Side-chain replacements in an antibody Fv against a phage protein

The target is the phage tail assembly chaperone-like domain-containing protein from Alteromonadales.

Target sequence: MESQVSDFENQMPAEQLLAESKWATVKAIRDAHLKATDWVVVKHQEVGEALPEEFVAYRQALRDIPQTFDNPDEVVWPQKPAI

Starting Fv, with VH and VL each numbered sequentially: VH: EVQLVESGGGLVQPGGSLRLSCAASGFSLSRFYMNWVRQAPGKGLEWVGEIESKDDGGTTHYAESVKGRFTISRDDSKNSLYLQMNSLKTEDTAVYYCAREKAIIVGPYATIKTLDPWGQGTTVTVSS VL: DIVMTQTPLSLSVTPGQPASISCKSSQSLVYVDGYSRLNWVLQKPGQSPQRLIYEASTRFSGVPDRFSGSGSGTDFTLKISRVEAEDVGVYYCMQMKSLPTFGQGTKLEIK

The two are predicted to dock like this:
């Protein structure tokens, strides 16, 4: 009874809920990749240098992931530049 | 099928207000930045404004010609985008389109932006 | 704002003949990556705008290969190798390096 009441109160179809859960996972991975390169940003700011443009592009491609792919299972992660 | 449908256009007097809606179907609005673009009669396309996804801060940006008078909002639970237009002027007379901002991979580290799809438009007439 | 300037503003072409439209931006549309943030958009009579070309030269799916784009940085060209009656409408260049701006449009008509 409780599981059916919970399903009945859900206004999203099950496939939309699954897709949104997968997108939440993709966004968490994206955020981890951004965080892993935050030190490059801080390093260049501390010495008054511009962030290398390959890192600018890489981080923008990461932020664009939710707008790039229609299917979260088909996400292709941009390559991290050498540093 | 990915689709955008605008509504809420009409005739309004100068100084009046109007609220446009844009209903999205075939995709979840929540992932996307969204744009409003207008076209005055016999004229070209003019960008009006954008709203970012809520995950990226939900920030709005506006063309100088509408700043302070127009407000873009979104309701991701209704899969809908809105344009609140206040203090309307005759030069605001146009067909108003909503358009989805998409990114396309062009290189190993790079994306570019485009607008796809576009809605069919809704007509706003500001006349005395 | 990045200003987009199109020439000509109007073009009348005999069917089967080529057409060429120029678009110039007030600032470069590339970053160091070399990718031009230029789109071409077509608005057919009585219709909403539709996508044609992204990254200056890459056709969207379903766009006939008689359409070709070229250029980089600030100077861009859209060419139609053999104009057909269905090609009539207004062609816009649009930059999305920053917040979008459009050229004035080029109206293509059949002679």
């Amino acid at each position: 009874m409780e599981s059916q009441v919970s399903d009945f109160e859900n206004q999203m179809p099950a496939e939309q809920l699954l897709a949104e859960s997968k997108w939440a996972t993709v966004k968490a991975i994206r955020d981890a990749h951004l965080k892993a390169t935050d030190w490059v940003v801080v390093k260049h700011q501390e010495v008054g240098e511009a962030l290398p443009e390959e890192f600018v592009a890489y981080r923008q491609a990461l932020r664009d992931i939710p707008q790039t792919f229609d299917n979260p299972d088909e996400v292709v992660w941009p390559q991290k530049p050498a540093i | 099928e990915v689709q955008l449908v605008e509504s809420g256009g009409g005739l309004v007097q100068p100084g009046g207000s109007l609220r446009l809606s844009c209903a999205a179907s075939g995709f979840s609005l929540s992932r996307f930045y969204m744009n409003w673009v207008r076209q005055a009669p016999g004229k070209g396309l003019e960008w009006v404004g954008e709203i970012e996804s809520k995950d990226d801060g939900g920030t709005t940006h506006y063309a100088e010609s509408v700043k302070g008078r127009f407000t873009i909002s979104r309701d991701d639970s209704k899969n809908s985008l809105y344009l609140q237009m206040n203090s309307l002027k005759t030069e605001d007379t146009a067909v108003y389109y909503c358009a989805r901002e998409k990114a396309i991979i062009v290189g190993p580290y790079a994306t570019i932006k485009t607008l796809d799809p576009w809605g069919q438009g809704t007509t706003v007439t500001v006349s005395s | 704002d990045i200003v987009m300037t199109q020439t000509p503003l109007s073009l009348s072409v005999t069917p089967g003949q080529p057409a060429s439209i120029s678009c110039k931006s007030s600032q470069s549309l590339v970053y160091v990556d070399g990718y031009s943030r230029l789109n071409w958009v077509l608005q057919k009579p009585g219709q909403s705008p539709q996508r044609l070309i992204y990254e200056a030269s890459t056709r969207f799916s379903g766009v006939p290969d008689r359409f070709s784009g070229s250029g980089s940085g600030t100077d861009f060209t859209l060419k139609i190798s053999r104009v057909e009656a269905e090609d009539v409408g207004v062609y816009y260049c649009m930059q999305m390096k920053s917040l979008p701006t459009f050229g004035q449009g080029t109206k293509l008509e059949i002679k």

All structures and changes in binding here are computed predictions, not measurements.

1. If VH Y33D and VL V32P are engineered into this binder, the target is predicted to find it a roughly unchanged partner. VH residue 33 hydrogen-bonds to target Gln67 through its backbone, which aspartate preserves. Proline, lacking an amide hydrogen, loses the VL backbone bond to target Glu53, while VH Asp55 gains a possibly compensating salt bridge to target Arg30. The starting design remains the parent sequence, the best so far.

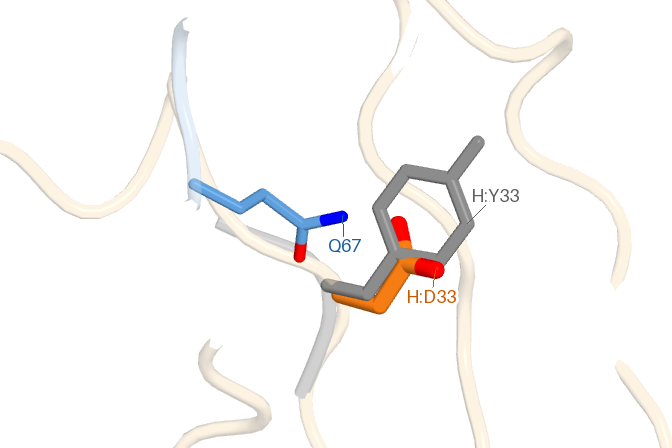
VH Y33D beside target Gln67, with the old side chain gray, the new one orange and target residues blue. The close-ups each come from a single predicted structure, whose polar contacts are dashed; only those that persist from model to model count as bonds in the text.

2. The modeled complex suggests that VH D56Y with VH E101Q, versus the parent sequence, tightens binding. VH Tyr56 trades a salt bridge with target Arg30 for a hydrogen bond and lies against Arg30 and Arg63, as aromatic rings often do with arginine. VH Asp55 takes over the bridge. VH residue 101 still only grazes target Gln67. Both replacements are carried forward, their separate effects unknown.

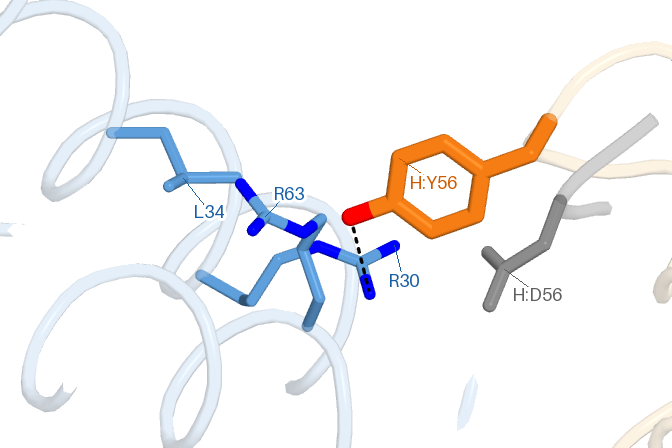
VH D56Y with target Arg30, Leu34 and Arg63.

3. The variant with VH Y109R and VL V32A is predicted to be affinity-enhancing. VH Arg109 keeps the tyrosine's contacts with target Gln79 and Pro81, rests against Tyr58 and donates a hydrogen bond to the Gln79 backbone. VL Ala32 meets target Glu53 just as valine did. The contacts change mainly at the arginine, but neither replacement is isolated. Both join the parent sequence.

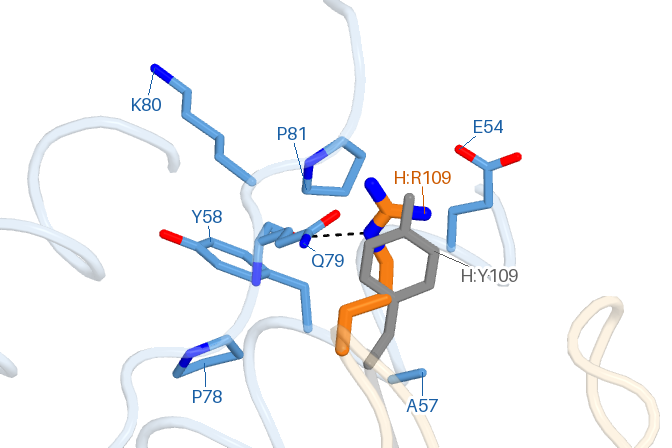
VH Y109R with target Tyr58, Gln79 and Pro81.

4. Computed for VH A103Y with VH I105H: far weaker binding. In the parent sequence, VH Ala103 fits against target Asp64, Gln67 and Thr68, and VH Ile105 covers target Thr68 and Phe69. The variant cannot be placed reliably on the target, so its contacts are unknown. Crowding of this close fit is one possible cause. Neither replacement is kept.

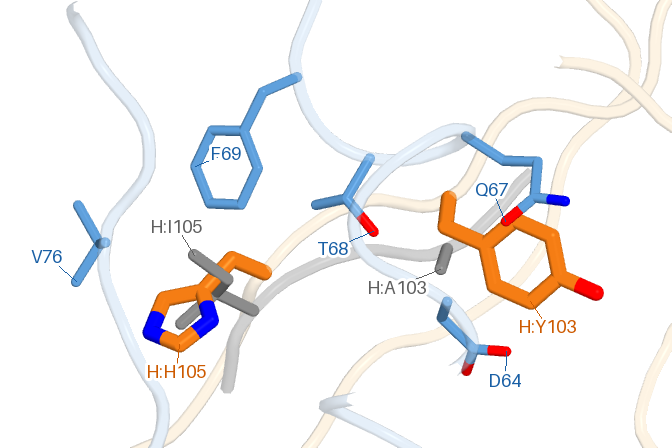
VH A103Y and I105H with target Asp64, Gln67, Thr68 and Phe69.

5. With VH Y56D and VH R109G on the binder, predicted affinity decreases relative to the parent sequence, which stands. VH Asp56 recovers its salt bridge to target Arg30 but leaves Arg63. Glycine has no side chain to lay along target Tyr58, Gln79 and Pro81, and neighboring VH Pro108 loses its backbone bond to Gln79, perhaps because the loop becomes more flexible.

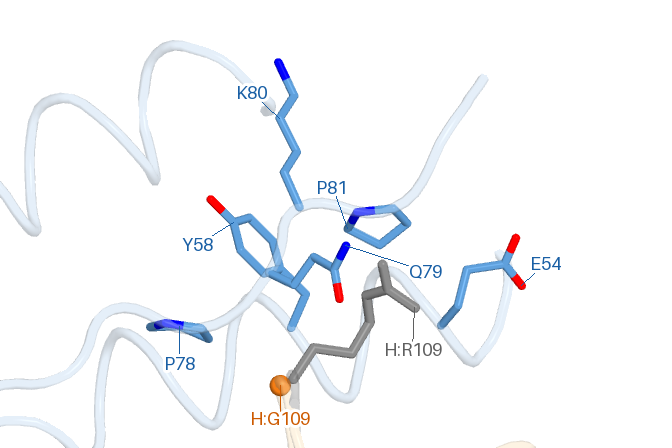
VH R109G with target Tyr58, Gln79 and Pro81.

6. The binder with VH P108W and VH T111K is modeled as a much weaker hit and is discarded. VH Pro108 had paired its backbone with target Gln79, while VH Thr111 touched target Ala61 and hydrogen-bonded to Asp64. Both new side chains are larger and may not fit, but no trustworthy complex emerges to show this.

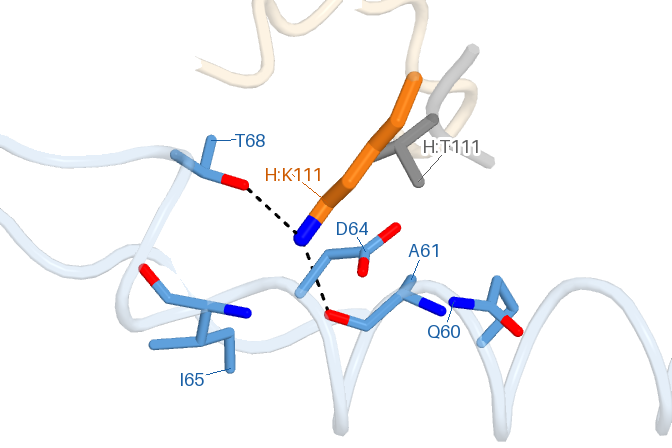
VH T111K with target Ala61, Asp64 and Thr68.

7. If VH K113R is introduced, the target is expected to find the binder a much tighter partner. Arginine keeps lysine's salt bridge to target Asp64 and adds close contact with Gln60 and Asp64, despite the like charge of Arg63 nearby. VH Gln101 now hydrogen-bonds to target Gln67, and VH Tyr56 reaches target Leu34. Since charge is conserved, the broad guanidinium group probably supplies a better fit. This replacement is carried forward.

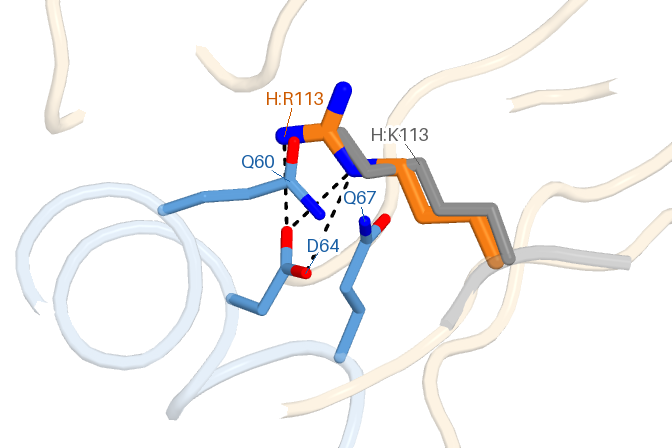
VH K113R with target Gln60, Asp64 and Gln67.

8. The modeled complex suggests that VH R31W with VH R113Y greatly loosens binding. VH Trp31 touches target Lys27 and Pro66 but gives up arginine's bonds to the Pro66 and Phe69 backbones and its salt bridge to Asp70. VH Tyr113 hydrogen-bonds to target Gln60 and Asp64 but offers no charge. Losing ion pairs at both sites plausibly explains the drop, and the pair is rejected.

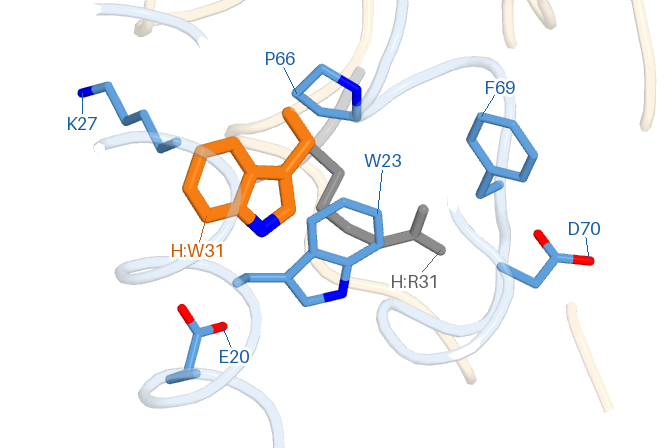
VH R31W with target Trp23, Lys27, Pro66, Phe69 and Asp70.

9. The variant with VH D55E and VL K97Q is predicted to be affinity-lowering and is set aside. The longer VH Glu55 bridges to target Lys27 as well as Arg30, but approaches the negative Asp31. VL residue 97 loses a marginal contact with target Gln60, and the VH Arg31 bridge to target Asp70 disappears. A new salt bridge need not improve the whole interface.

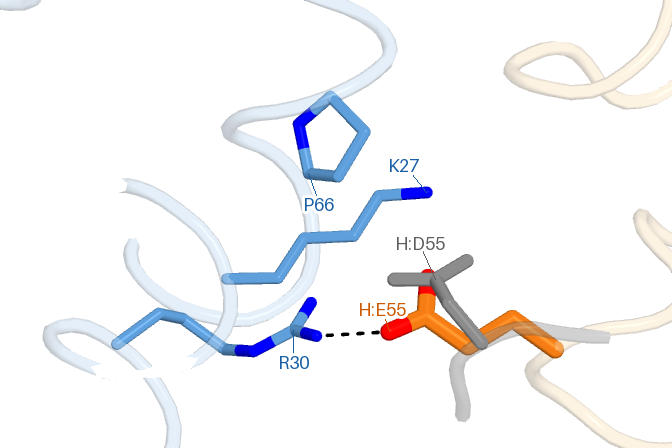
VH D55E with target Lys27, Arg30 and Pro66.

10. Computed for VH R109S: essentially unaltered binding. Serine gives up arginine's packing against target Tyr58, Gln79 and Pro81, yet still hydrogen-bonds to the Gln79 backbone. This single replacement suggests that neither length nor positive charge is essential here. The parent sequence keeps arginine.

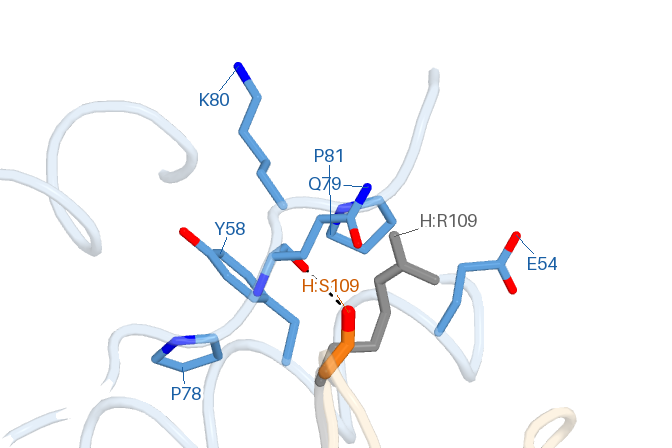
VH R109S with target Tyr58, Gln79 and Pro81.

11. With VH Q101T and VH R113K on the binder, computed affinity falls below that of the parent sequence. The shorter VH Thr101 loses the hydrogen bond to target Gln67. VH Lys113 retains the bridge to target Asp64 without arginine's snug fit against it and Gln60, consistent with variant 7. Neither is adopted.

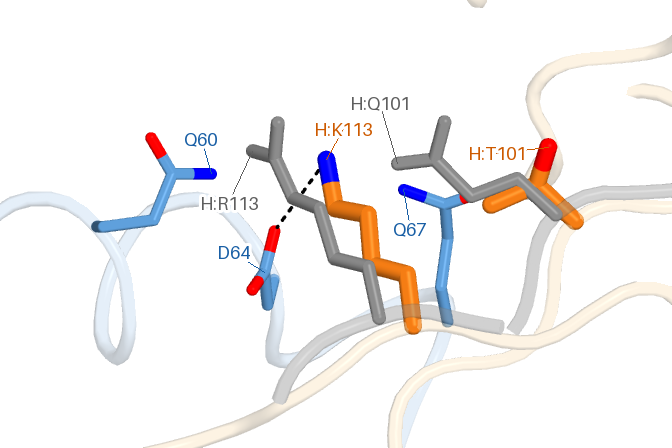
VH Q101T and R113K with target Gln60, Asp64 and Gln67.

12. The binder with VH T111V is a predicted hit comparable to the parent sequence, which is retained. Valine resembles threonine in shape and sits against target Ala61 and Asp64, but lacks the hydroxyl that bonded to Asp64. Size therefore seems to matter more here than that hydrogen bond.

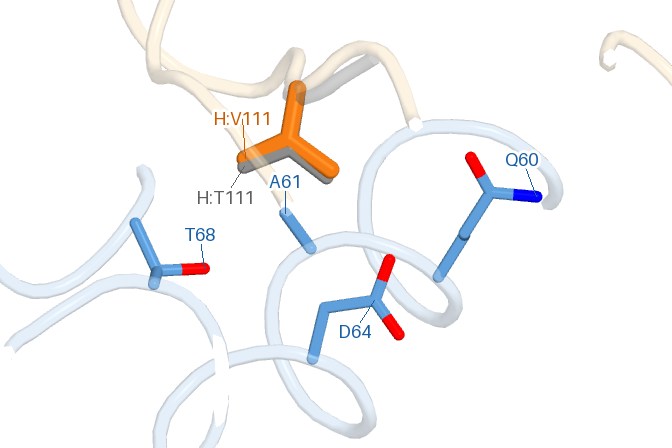
VH T111V with target Ala61 and Asp64.

13. If VH I105L is built in, the target is predicted to find the binder about as good a partner as before. Leucine leaves target Thr68 and Phe69 and settles against Val76. One nonpolar contact apparently substitutes for another, and isoleucine stays.

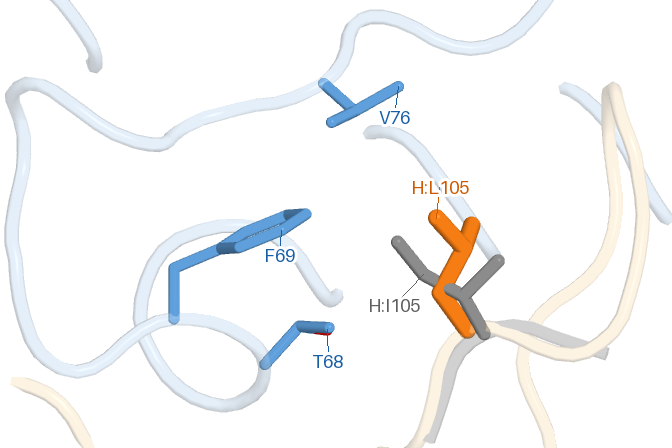
VH I105L with target Thr68, Phe69 and Val76.

14. The modeled complex suggests that VH A103Y alone sharply loosens binding. Tyrosine retains the backbone bond to target Gln67 and the contacts with Asp64 and Thr68, so its own contacts do not explain the loss. Elsewhere, VH Arg31 loses its bridge to target Asp70 and VH Gln101 its bond to target Gln67, hinting that the bulky ring displaces other parts of the binder. Alanine stays.

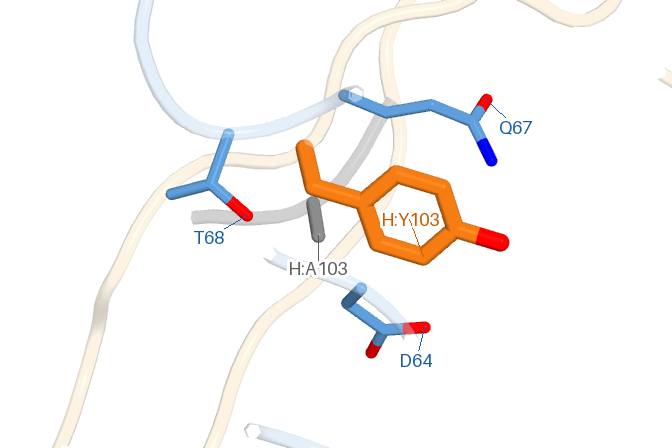
VH A103Y with target Asp64, Gln67 and Thr68.

15. The variant with VH R113H and VL A32M is computed to be affinity-lowering. Histidine, usually neutral, meets target Asp64 with a hydrogen bond in place of a salt bridge, and VH Gln101 disengages from target Gln67. VL Met32 keeps the backbone bond to target Glu53 and adds packing there, apparently too little to compensate. Both are dropped.

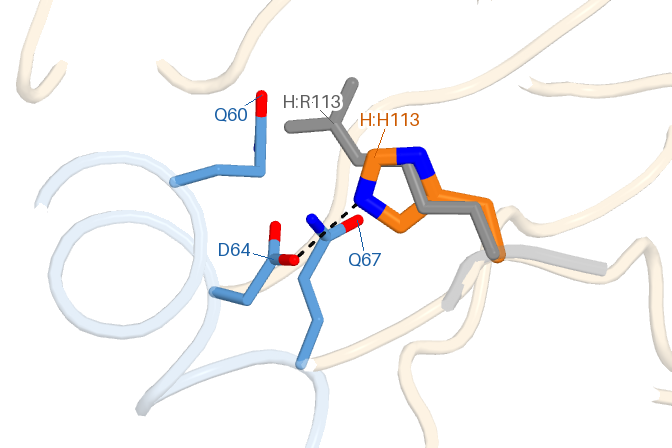
VH R113H with target Gln60, Asp64 and Gln67.

16. Computed for VH R109E with VH T111K: much weaker binding. VH Glu109 still touches target Gln79 but cannot donate a side-chain hydrogen bond to its backbone. VH Lys111 forms no salt bridge with target Asp64, reaching instead to the Ala61 backbone and Thr68. Either replacement could be responsible, and neither is kept.

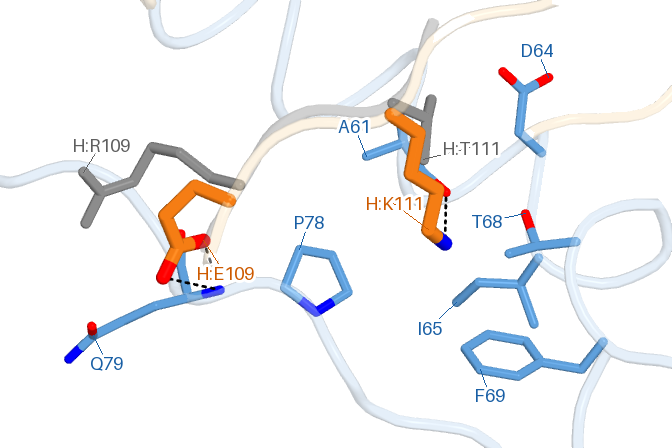
VH R109E and T111K with target Ala61, Asp64, Thr68 and Gln79.

17. With VH F32S and VH T111Q on the binder, predicted affinity drops steeply. VH Ser32 scarcely reaches target Gln67, where the phenyl ring had rested, and VH Gln111 bonds to target Ala61 and Thr68 instead of Asp64. VH Arg31 also loses its polar links to target Pro66, Phe69 and Asp70, perhaps because the adjacent ring helped position it. The parent sequence stands.

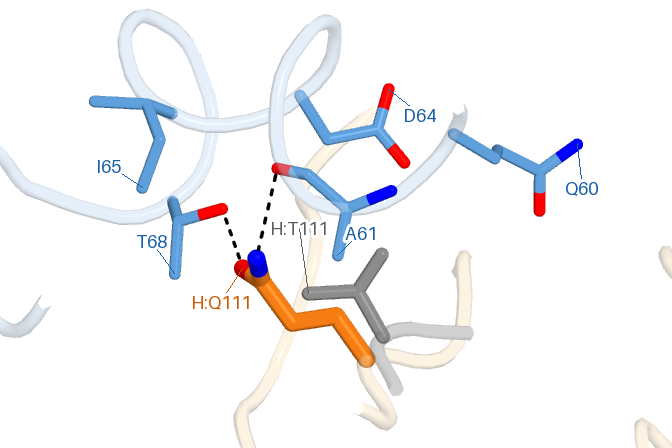
VH T111Q with target Ala61, Asp64 and Thr68.

18. The binder with VH I105V and VL Y31T is modeled as a weaker hit than the parent sequence. VH Val105 keeps target Phe69 but loses Thr68. VL Thr31 only brushes target Glu53, whereas tyrosine covered Glu53 and Val56. Both smaller side chains probably bury less surface, and neither is retained.

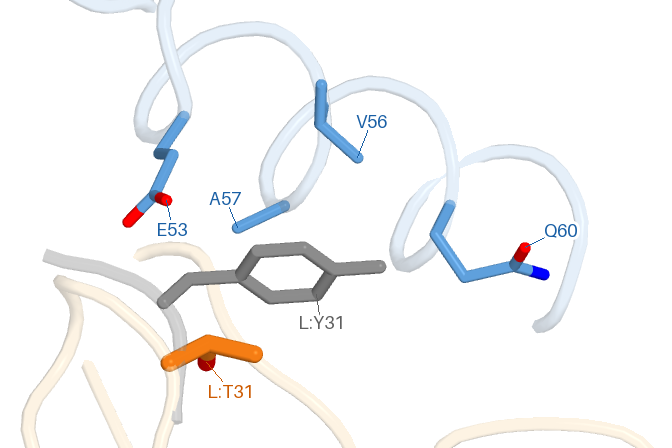
VL Y31T with target Glu53 and Val56.

The best design overall is variant 7, carrying VH D56Y, E101Q, Y109R and K113R with VL V32A. It is predicted to bind far better than the starting Fv, and its interface is modeled with confidence.

Final sequence: VH: EVQLVESGGGLVQPGGSLRLSCAASGFSLSRFYMNWVRQAPGKGLEWVGEIESKDYGGTTHYAESVKGRFTISRDDSKNSLYLQMNSLKTEDTAVYYCARQKAIIVGPRATIRTLDPWGQGTTVTVSS VL: DIVMTQTPLSLSVTPGQPASISCKSSQSLVYADGYSRLNWVLQKPGQSPQRLIYEASTRFSGVPDRFSGSGSGTDFTLKISRVEAEDVGVYYCMQMKSLPTFGQGTKLEIK

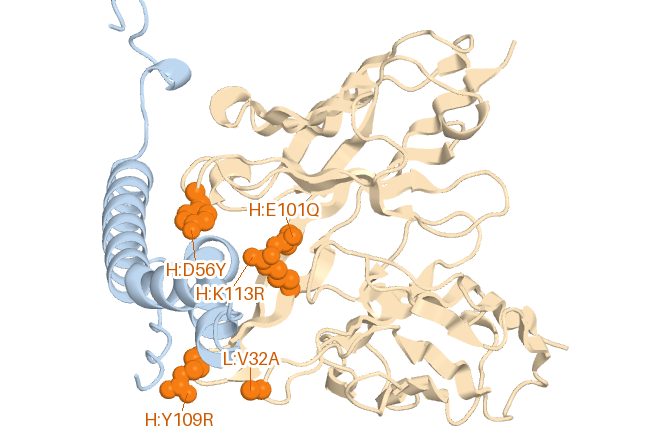
The final complex, with the target pale blue, the binder pale orange and side chains that differ from the start as orange spheres.

The predictions favor an interface carried mostly by VH, whose third hypervariable loop lies along the target helix from Gln60 to Thr68. The clearest preferences come from single replacements: arginine at VH 113, pairing with target Asp64, and a small alanine at VH 103, close against target Gln67 and Thr68. VH 111 accepts compact threonine or valine, VH 105 either isoleucine or leucine, and VH 109 either arginine or serine, both hydrogen-bond donors to the target Gln79 backbone.

Paired replacements give less certain support to VH Arg31 near target Asp70, VH Phe32 and Gln101 around target Gln67, VH Asp55 and Tyr56 at the basic patch of target Lys27, Arg30 and Arg63, and VL Tyr31 over target Glu53 and Val56. The predictions disfavor bulk at VH 103 and, from paired changes, long side chains at VH 111 and uncharged ones at VH 113. Above all, they favor replacements that improve the local fit while leaving the surrounding hydrogen bonds and salt bridges intact.